# Fitting a minibinder to a universal stress protein

The site on this universal stress protein from Desulfobulbus alkaliphilus poses two chemical problems at once. An exposed strand edge needs backbone hydrogen-bond partners, while the neighbouring nonpolar surface, bordered by charges, needs side chains that can cover it. A minibinder of 63 residues has to satisfy both with one fold.

Target sequence: MVKKILVAFDGSEQSMYSFAYALDLAGNCSSAVQEINVVAVVQLPELVLDGDMDEIIANTTRQYHDIFKELHDQAAARQVQITTEVLVGNPADQVIRYAVDHDIDMIFAGQTGKSEVQSWLMGSVSRRIVIYAPCSVAIIKQKPK

Starting binder: MPPRPDLPWIRVEAKDGEVTVEIDENVDEVLDDDEREIIARMIKLAAENRSNILLLFPPRPPQ

Predicted complex (target, then binder):
Amino acid sequence: MVKKILVAFDGSEQSMYSFAYALDLAGNCSSAVQEINVVAVVQLPELVLDGDMDEIIANTTRQYHDIFKELHDQAAARQVQITTEVLVGNPADQVIRYAVDHDIDMIFAGQTGKSEVQSWLMGSVSRRIVIYAPCSVAIIKQKPK
Amino acid sequence: MPPRPDLPWIRVEAKDGEVTVEIDENVDEVLDDDEREIIARMIKLAAENRSNILLLFPPRPPQ
Repeated sequence: MVKKILVAFDGSEQSMYSFAYALDLAGNCSSAVQEINVVAVVQLPELVLDGDMDEIIANTTRQYHDIFKELHDQAAARQVQITTEVLVGNPADQVIRYAVDHDIDMIFAGQTGKSEVQSWLMGSVSRRIVIYAPCSVAIIKQKPK
Repeated sequence: MPPRPDLPWIRVEAKDGEVTVEIDENVDEVLDDDEREIIARMIKLAAENRSNILLLFPPRPPQ
């Protein structure tokens, strides 16, 4: 059985760590992991004056594409193929929708380090993913440096 | 501390060169064979990388 993995990505150290973990899993277990999909979501601002929403979206999308080049390089170094995509909208909703549309078997998300009391609690995006995901969810916690 | 109530969970913590694995009692009822294989490899990888992971298994859609 081959598994489809989706990495919820926002460019943070936590999301880079969750991607690296997924990549290590795929490289060490090619029969269990068929593909890695990486999705970044450009979140729309609640209030945009002067109509610069298109410019904000374009700039953030460009930033994600630049980071994705690095992710593709890391994956190629491990001989792992990945798919990367930038979506626009609510981060959790877009990740969940992508998971349904692409029959994702497991979503990987990084844990935000808000406080020691919340070390196992997720940020609002990851919490919503856990509650509403159509599949298993892995929360990957980076240890503090 | 256990993850969110009402979801089966597995928690792997790597601390001081030791790996602890905690498994909610209901997990075996919700996993298929392919999921068990991937989870076993994730536990092994977490131990090798000294990573902490939390796995959560939402209710399965009806088949």

All structures and binding outcomes here come from computer prediction, and none has been measured experimentally.

Initially, the binder's second helix lies against the target's Y21, L25, M106 and F108, and its third strand pairs with the target strand running from V137 to K141. Each candidate mutates the working design, the best binder so far, and is compared with it. Mutations are carried forward only where stated.

## The strands and the adjoining helix

E13L, in the binder's first strand, is inferior by the score. The glutamate has no stable partner, whereas leucine reaches the target's W120. That new contact does not explain the decline; perhaps this position is better left polar.

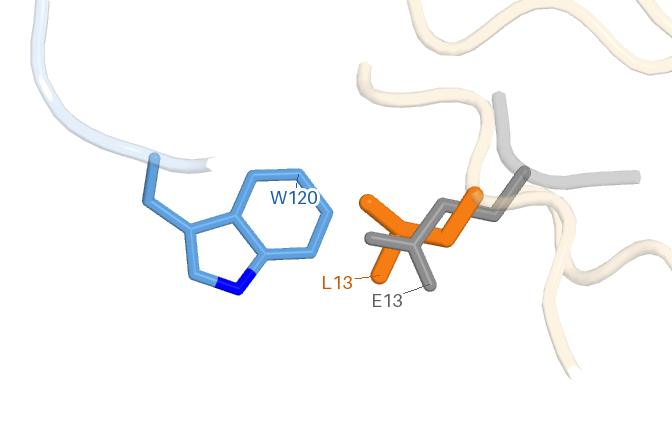
E13L beside the target's W120, with the old side chain gray, the new one orange and target residues blue. Dashes in these pictures mark polar contacts in a single prediction; a bond that most other predictions lack is treated as absent in the text.

M42L, in the second helix, leaves computed binding about level. Methionine rests on the target's L25, M106 and F108 and makes a backbone hydrogen bond to Y21. Leucine keeps only L25 and F108, but a salt bridge appears between the binder's D32 and the target's K3, possibly offsetting the losses.

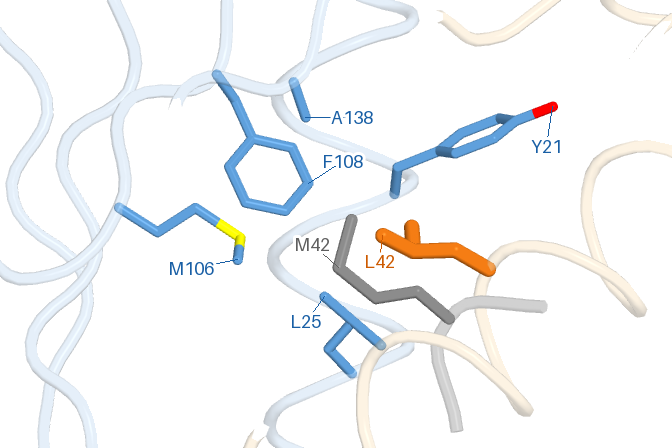
M42L among the target's Y21, L25, M106, F108 and A138.

The score hardly distinguishes L54I/L56I from the working design. Both third-strand isoleucines do what the leucines do: position 54 touches the target's W120 and pairs with I139, while 56 touches V130 and pairs with V137. Isoleucine suits strands and keeps the nonpolar character.

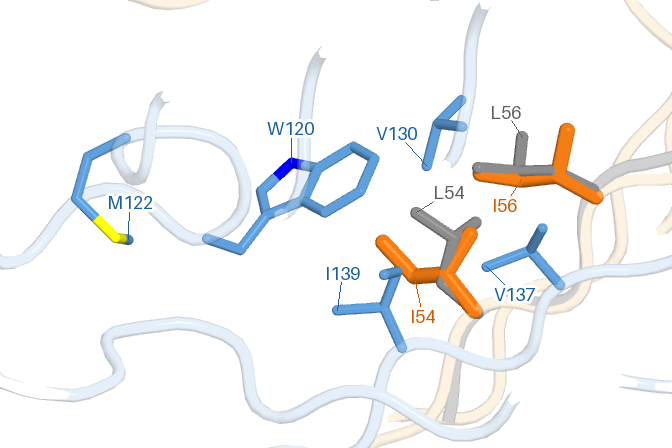
L54I/L56I near the target's W120, M122, V130, V137 and I139.

With L54F, computed binding goes down. The backbone bond to the target's I139 survives, but contact with W120 disappears. The larger, rigid ring may be unable to take leucine's place against the tryptophan in this arrangement.

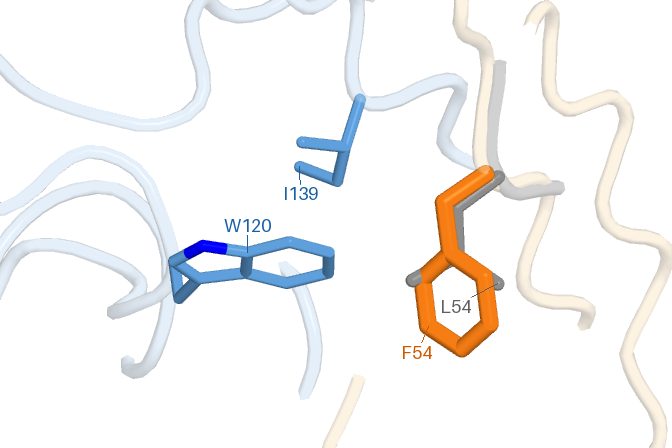
L54F with the target's W120 and I139.

R41H/P58E makes no appreciable difference to the score. On the helix, histidine keeps arginine's contact with the target's C29, adds L25 and N28, and hydrogen-bonds to D24. Just past the strand, glutamate stays against the target's C135 and makes a backbone hydrogen bond to S136. However, the binder's M42 loses its links to the target's Y21 and M106, so gains and losses may cancel.

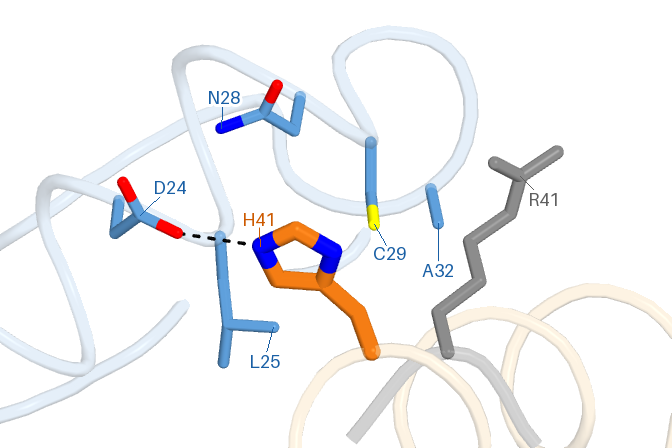
R41H beside the target's D24, L25, N28, C29 and A32.

I53T/L54I proves inferior by the score. The binder's I53 lies against the target's Y21 and I140, which the smaller, more polar threonine only grazes. Position 54 keeps its bond to I139 but loses W120. Since L54I is tolerated in an earlier pairing, the lost nonpolar cover at 53 is the likelier cause.

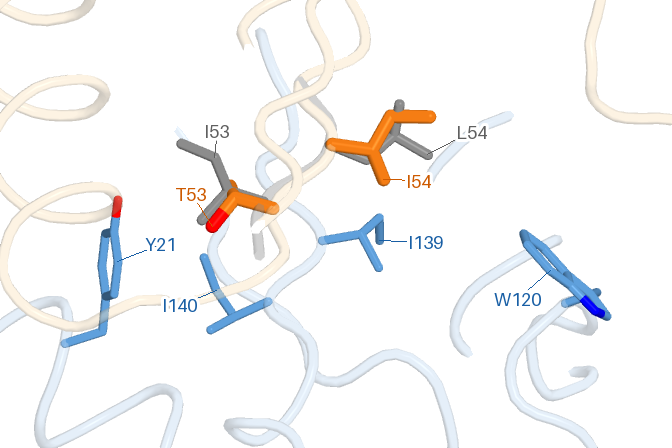
I53T/L54I near the target's Y21, W120, I139 and I140.

For R41Q, computed binding holds steady. Glutamine meets the target's C29 just as arginine does, suggesting that this helix position does not need a positive charge.

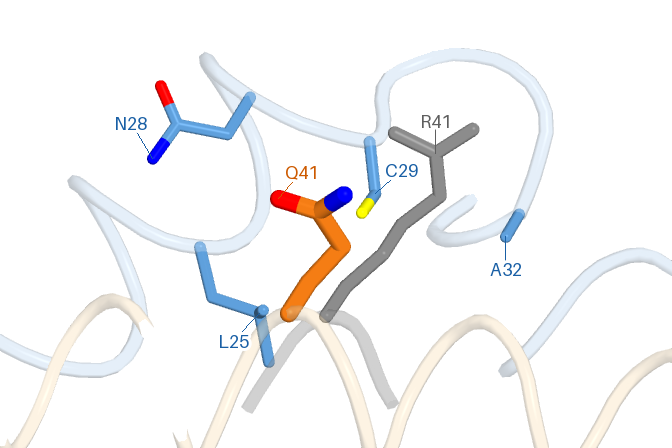
R41Q with the target's L25, N28, C29 and A32.

L45F/A46I sends computed binding down. In the working design, the binder's L45 fits against the target's Y21, D24 and L25, and A46 just brushes Y21. The candidate has no reliably predicted placement, so its contacts cannot be read. Enlarging two adjacent helix residues may overcrowd this face.

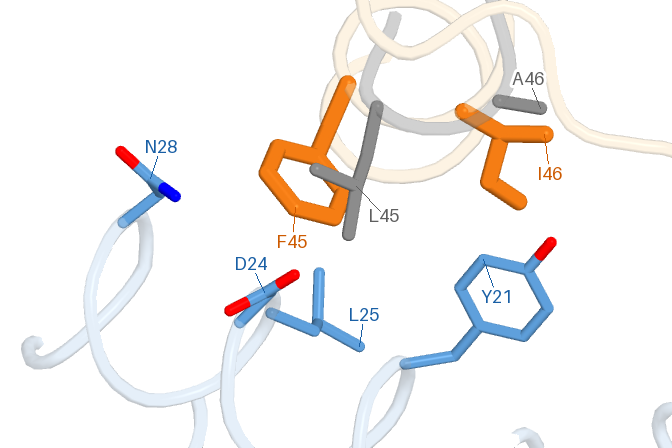
L45F/A46I near the target's Y21, D24, L25 and N28.

R41Q/L56N comes out about even by the score. Glutamine again touches the target's C29, and asparagine preserves both the V130 contact and the backbone bond to V137. That a polar residue serves here suggests position 56 matters more for its backbone than its side chain.

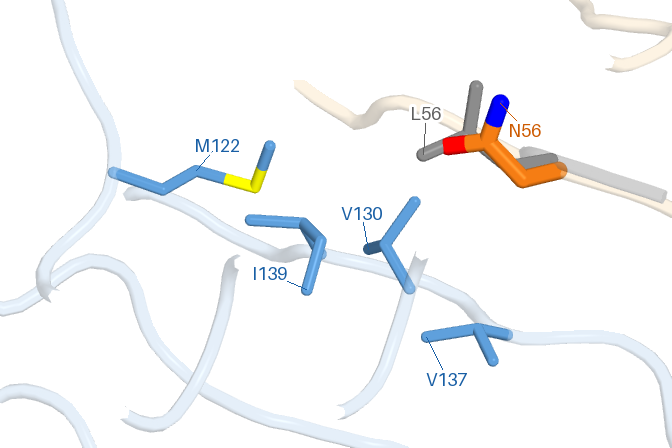
L56N beside the target's M122, V130, V137 and I139.

## The helix face and its surroundings

E35M/I38L is superior by the score and becomes the working design. Position 35 gives up a hydrogen bond to the target's S136, and methionine only skims K3, D105, M106 and S136. At 38, isoleucine hardly reaches the target's L25 and A32, whereas leucine settles against L25 and K3, whose long side chain offers nonpolar surface. Better packing at 38 and leucine's preference for helices are plausible reasons, but neither mutation is tested alone.

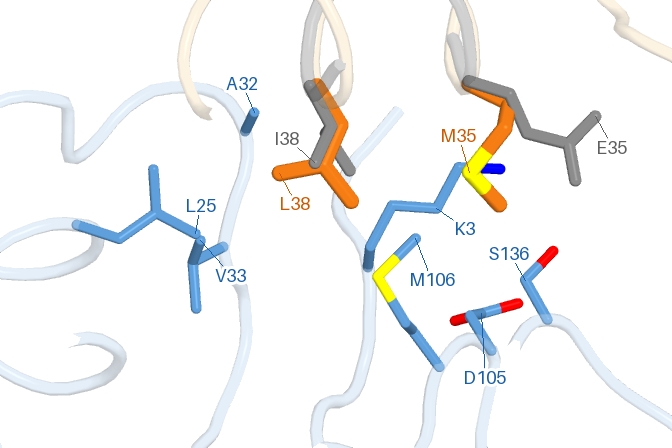
E35M/I38L among the target's K3, L25, A32, V33, D105, M106 and S136.

Computed binding drops sharply with M42Q/R50M. The binder's M42 covers the target's Y21, L25, M106 and F108, while R50, in the loop before the third strand, sits near the like-charged K143. No dependable binding arrangement emerges for the candidate. Burying a polar amide in that oily patch could be costly, though losing the arginine may also matter.

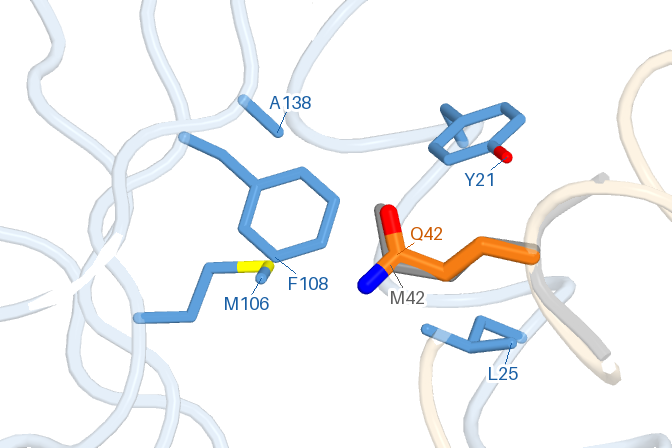
M42Q facing the target's Y21, L25, M106, F108 and A138.

L45P/L56K is inferior by the score. Proline loses leucine's contacts with the target's Y21, D24 and L25, while lysine retains the V130 contact and V137 pairing. The binder's I53 also leaves the target's I140. Proline is the stronger suspect, since it lacks the backbone NH that helical hydrogen bonding uses.

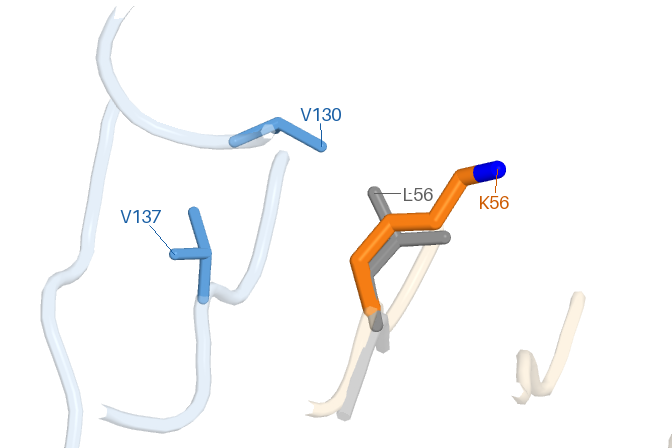
L56K with the target's V130 and V137.

R4D/L54F brings no real change in computed binding. Aspartate, in the binder's opening loop, drops arginine's contact with the target's M122, and phenylalanine keeps the backbone bond to I139. In this working design L54 already lacks its contact with the target's W120, which may be why phenylalanine now seems harmless. The salt bridge from the binder's D32 to the target's K3 also appears and could mask a cost.

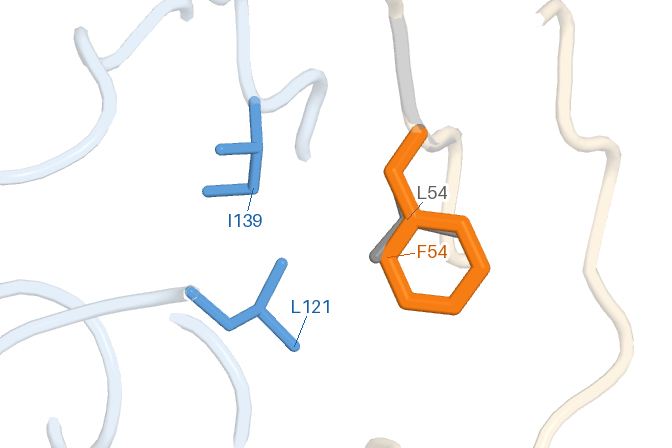
L54F beside the target's L121 and I139.

L38V/M42F is markedly inferior by the score. The shorter valine keeps the target's K3 but loses L25. Phenylalanine retains all of methionine's partners and adds A138, so a longer contact list is no guarantee of a better design. The ring may fit awkwardly, or valine may leave a gap and weaken the helix.

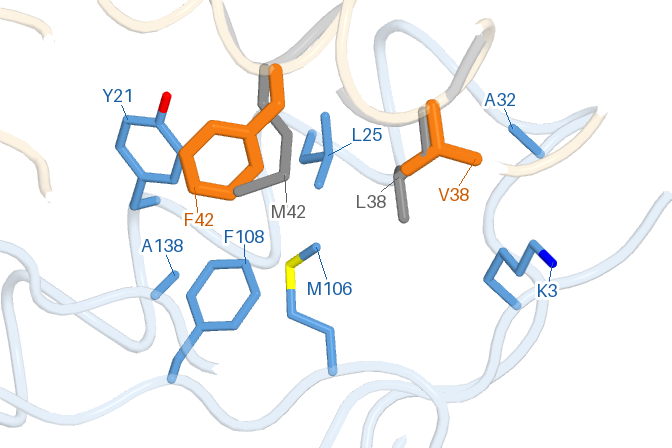
L38V/M42F among the target's K3, Y21, L25, A32, M106, F108 and A138.

D34A/L45F lowers computed binding. Alanine still touches the target's M1, as aspartate does. Phenylalanine keeps the target's Y21 and D24 but trades the nonpolar L25 for the polar N28. Every candidate that replaces L45 fares worse, which suggests leucine fits well, although each carries a second mutation.

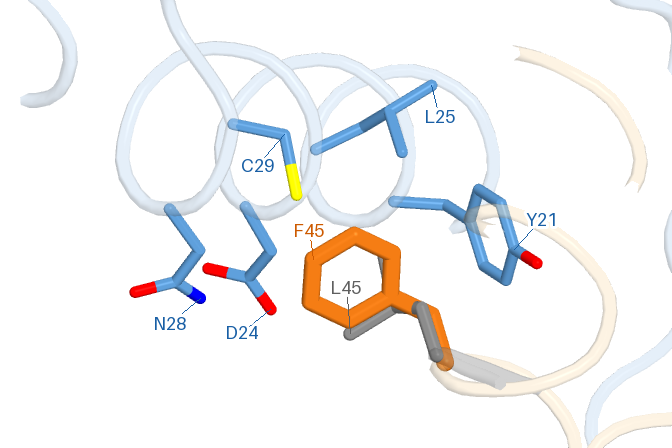
L45F near the target's Y21, D24, L25, N28 and C29.

## The loops and the ends of the paired strand

With P3Q, the score is essentially unchanged. Proline and glutamine alike only graze the target's R127, so this opening-loop side chain seems to contribute little in the present arrangement.

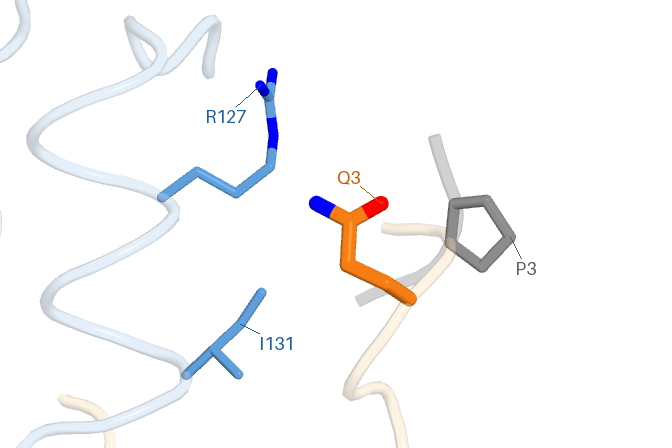
P3Q near the target's R127 and I131, with the old binder laid onto the new pose.

P58F raises computed binding substantially and is carried forward. Proline touches the target's C135 and S136, and phenylalanine only S136, so the local contacts do not explain the gain. Instead, the binder shifts. Its R4, P5 and L7 gain the target's W120, M122 and V130, respectively, while its S51 leaves Y17 and its N52 stops pairing with K141. Replacing proline frees the backbone and restores an NH, which may let the strand realign and the opening loop cover more nonpolar surface.

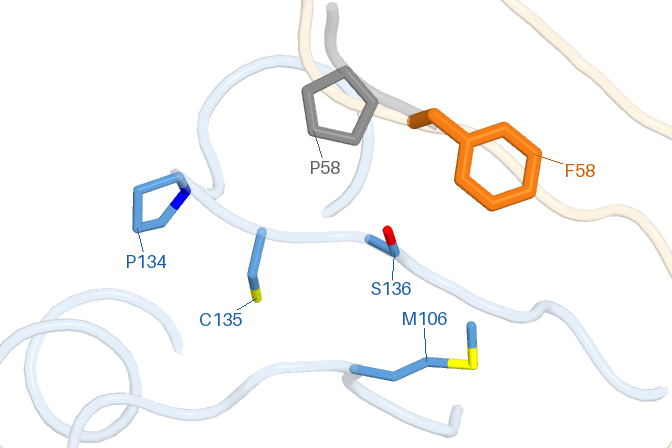
P58F with the target's M106, P134, C135 and S136.

R50G is far inferior by the score. Arginine has no lasting target contact, and glycine scarcely reaches the target's K143, yet the binder moves again. Its S51 and N52 recover their earlier bonds to the target's Y17 and K141, while its P3, R4 and P5 lose R127, W120 and M122. A more flexible loop may let it slip toward the former arrangement, so even a residue without partners can matter.

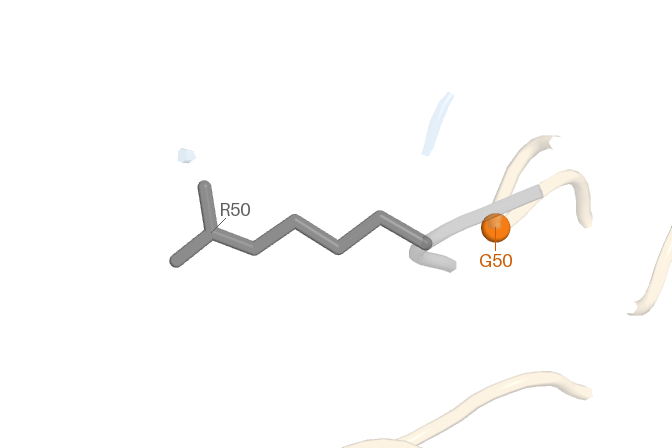
R50G, with no target residue close enough to be drawn.

Computed binding goes up with S51G/N52V, and both mutations are kept. Serine lies only loosely near the target's Y17, Q142 and K143, whereas glycine makes a backbone hydrogen bond with K143, extending the strand pairing. Valine takes over asparagine's contact with Y17. Glycine's flexibility and valine's nonpolar, strand-favouring shape could both help, and their contributions cannot be separated.

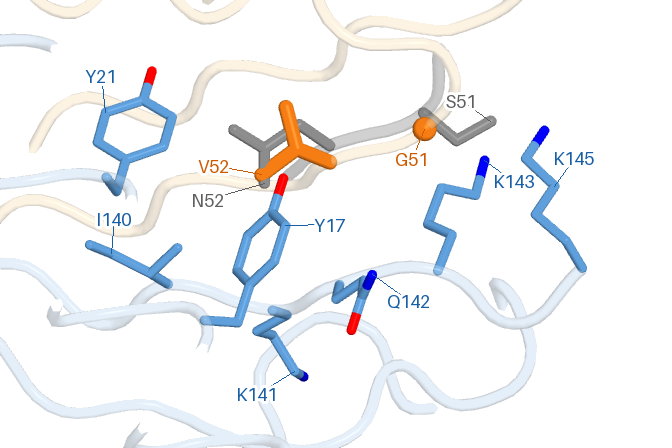
S51G/N52V near the target's Y17, Y21, I140, K141, Q142, K143 and K145.

## The whole interface

The best design overall carries E35M/I38L/S51G/N52V/P58F. It is far superior to the start by the score, and its interface is predicted with confidence.

Final binder: MPPRPDLPWIRVEAKDGEVTVEIDENVDEVLDDDMRELIARMIKLAAENRGVILLLFFPRPPQ

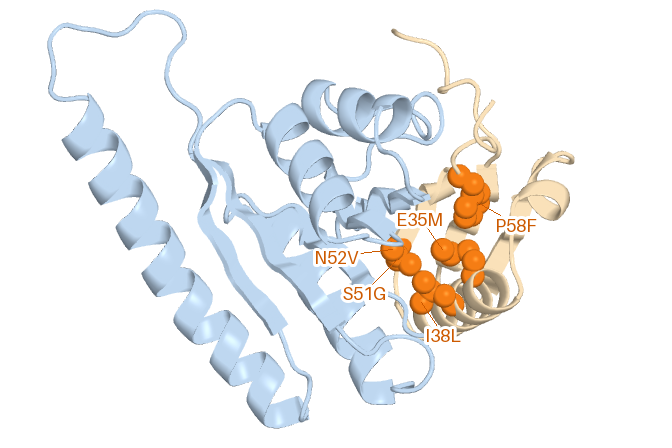
The final complex, with the target pale blue, the binder pale orange and side chains that differ from the start as orange spheres.

Along the target's strand edge, the predictions favor an extended run of backbone pairing. The binder's G51, I53, L55 and F57 bond to the target's K143, K141, I139 and V137, respectively. The last three of those target residues originally pair with binder positions 52, 54 and 56, so the strand has slid by one residue, and early lessons about its side chains may not transfer. Nonpolar side chains now suit both faces: the binder's V52 and L54 cover the target's Y17, Y21 and I140, while L55 and F57, helped by the opening loop, cover W120, M122 and V130. Phenylalanine is favored over proline at binder position 58.

Over the target's Y21, L25, M106 and F108, the predictions favor medium-sized nonpolar helix residues: leucine at 38 and 45, and methionine at 42, where leucine also serves in the starting design. At the rim, position 41 accepts several polar residues, and the binder's D32 and E13 form salt bridges with the target's K3 and K143.

The predictions argue against leucine at 13 and glycine at 50. Less certainly, because these come in paired mutations, they discourage aromatic rings at 42 and 45, glutamine at 42, proline at 45 and valine at 38.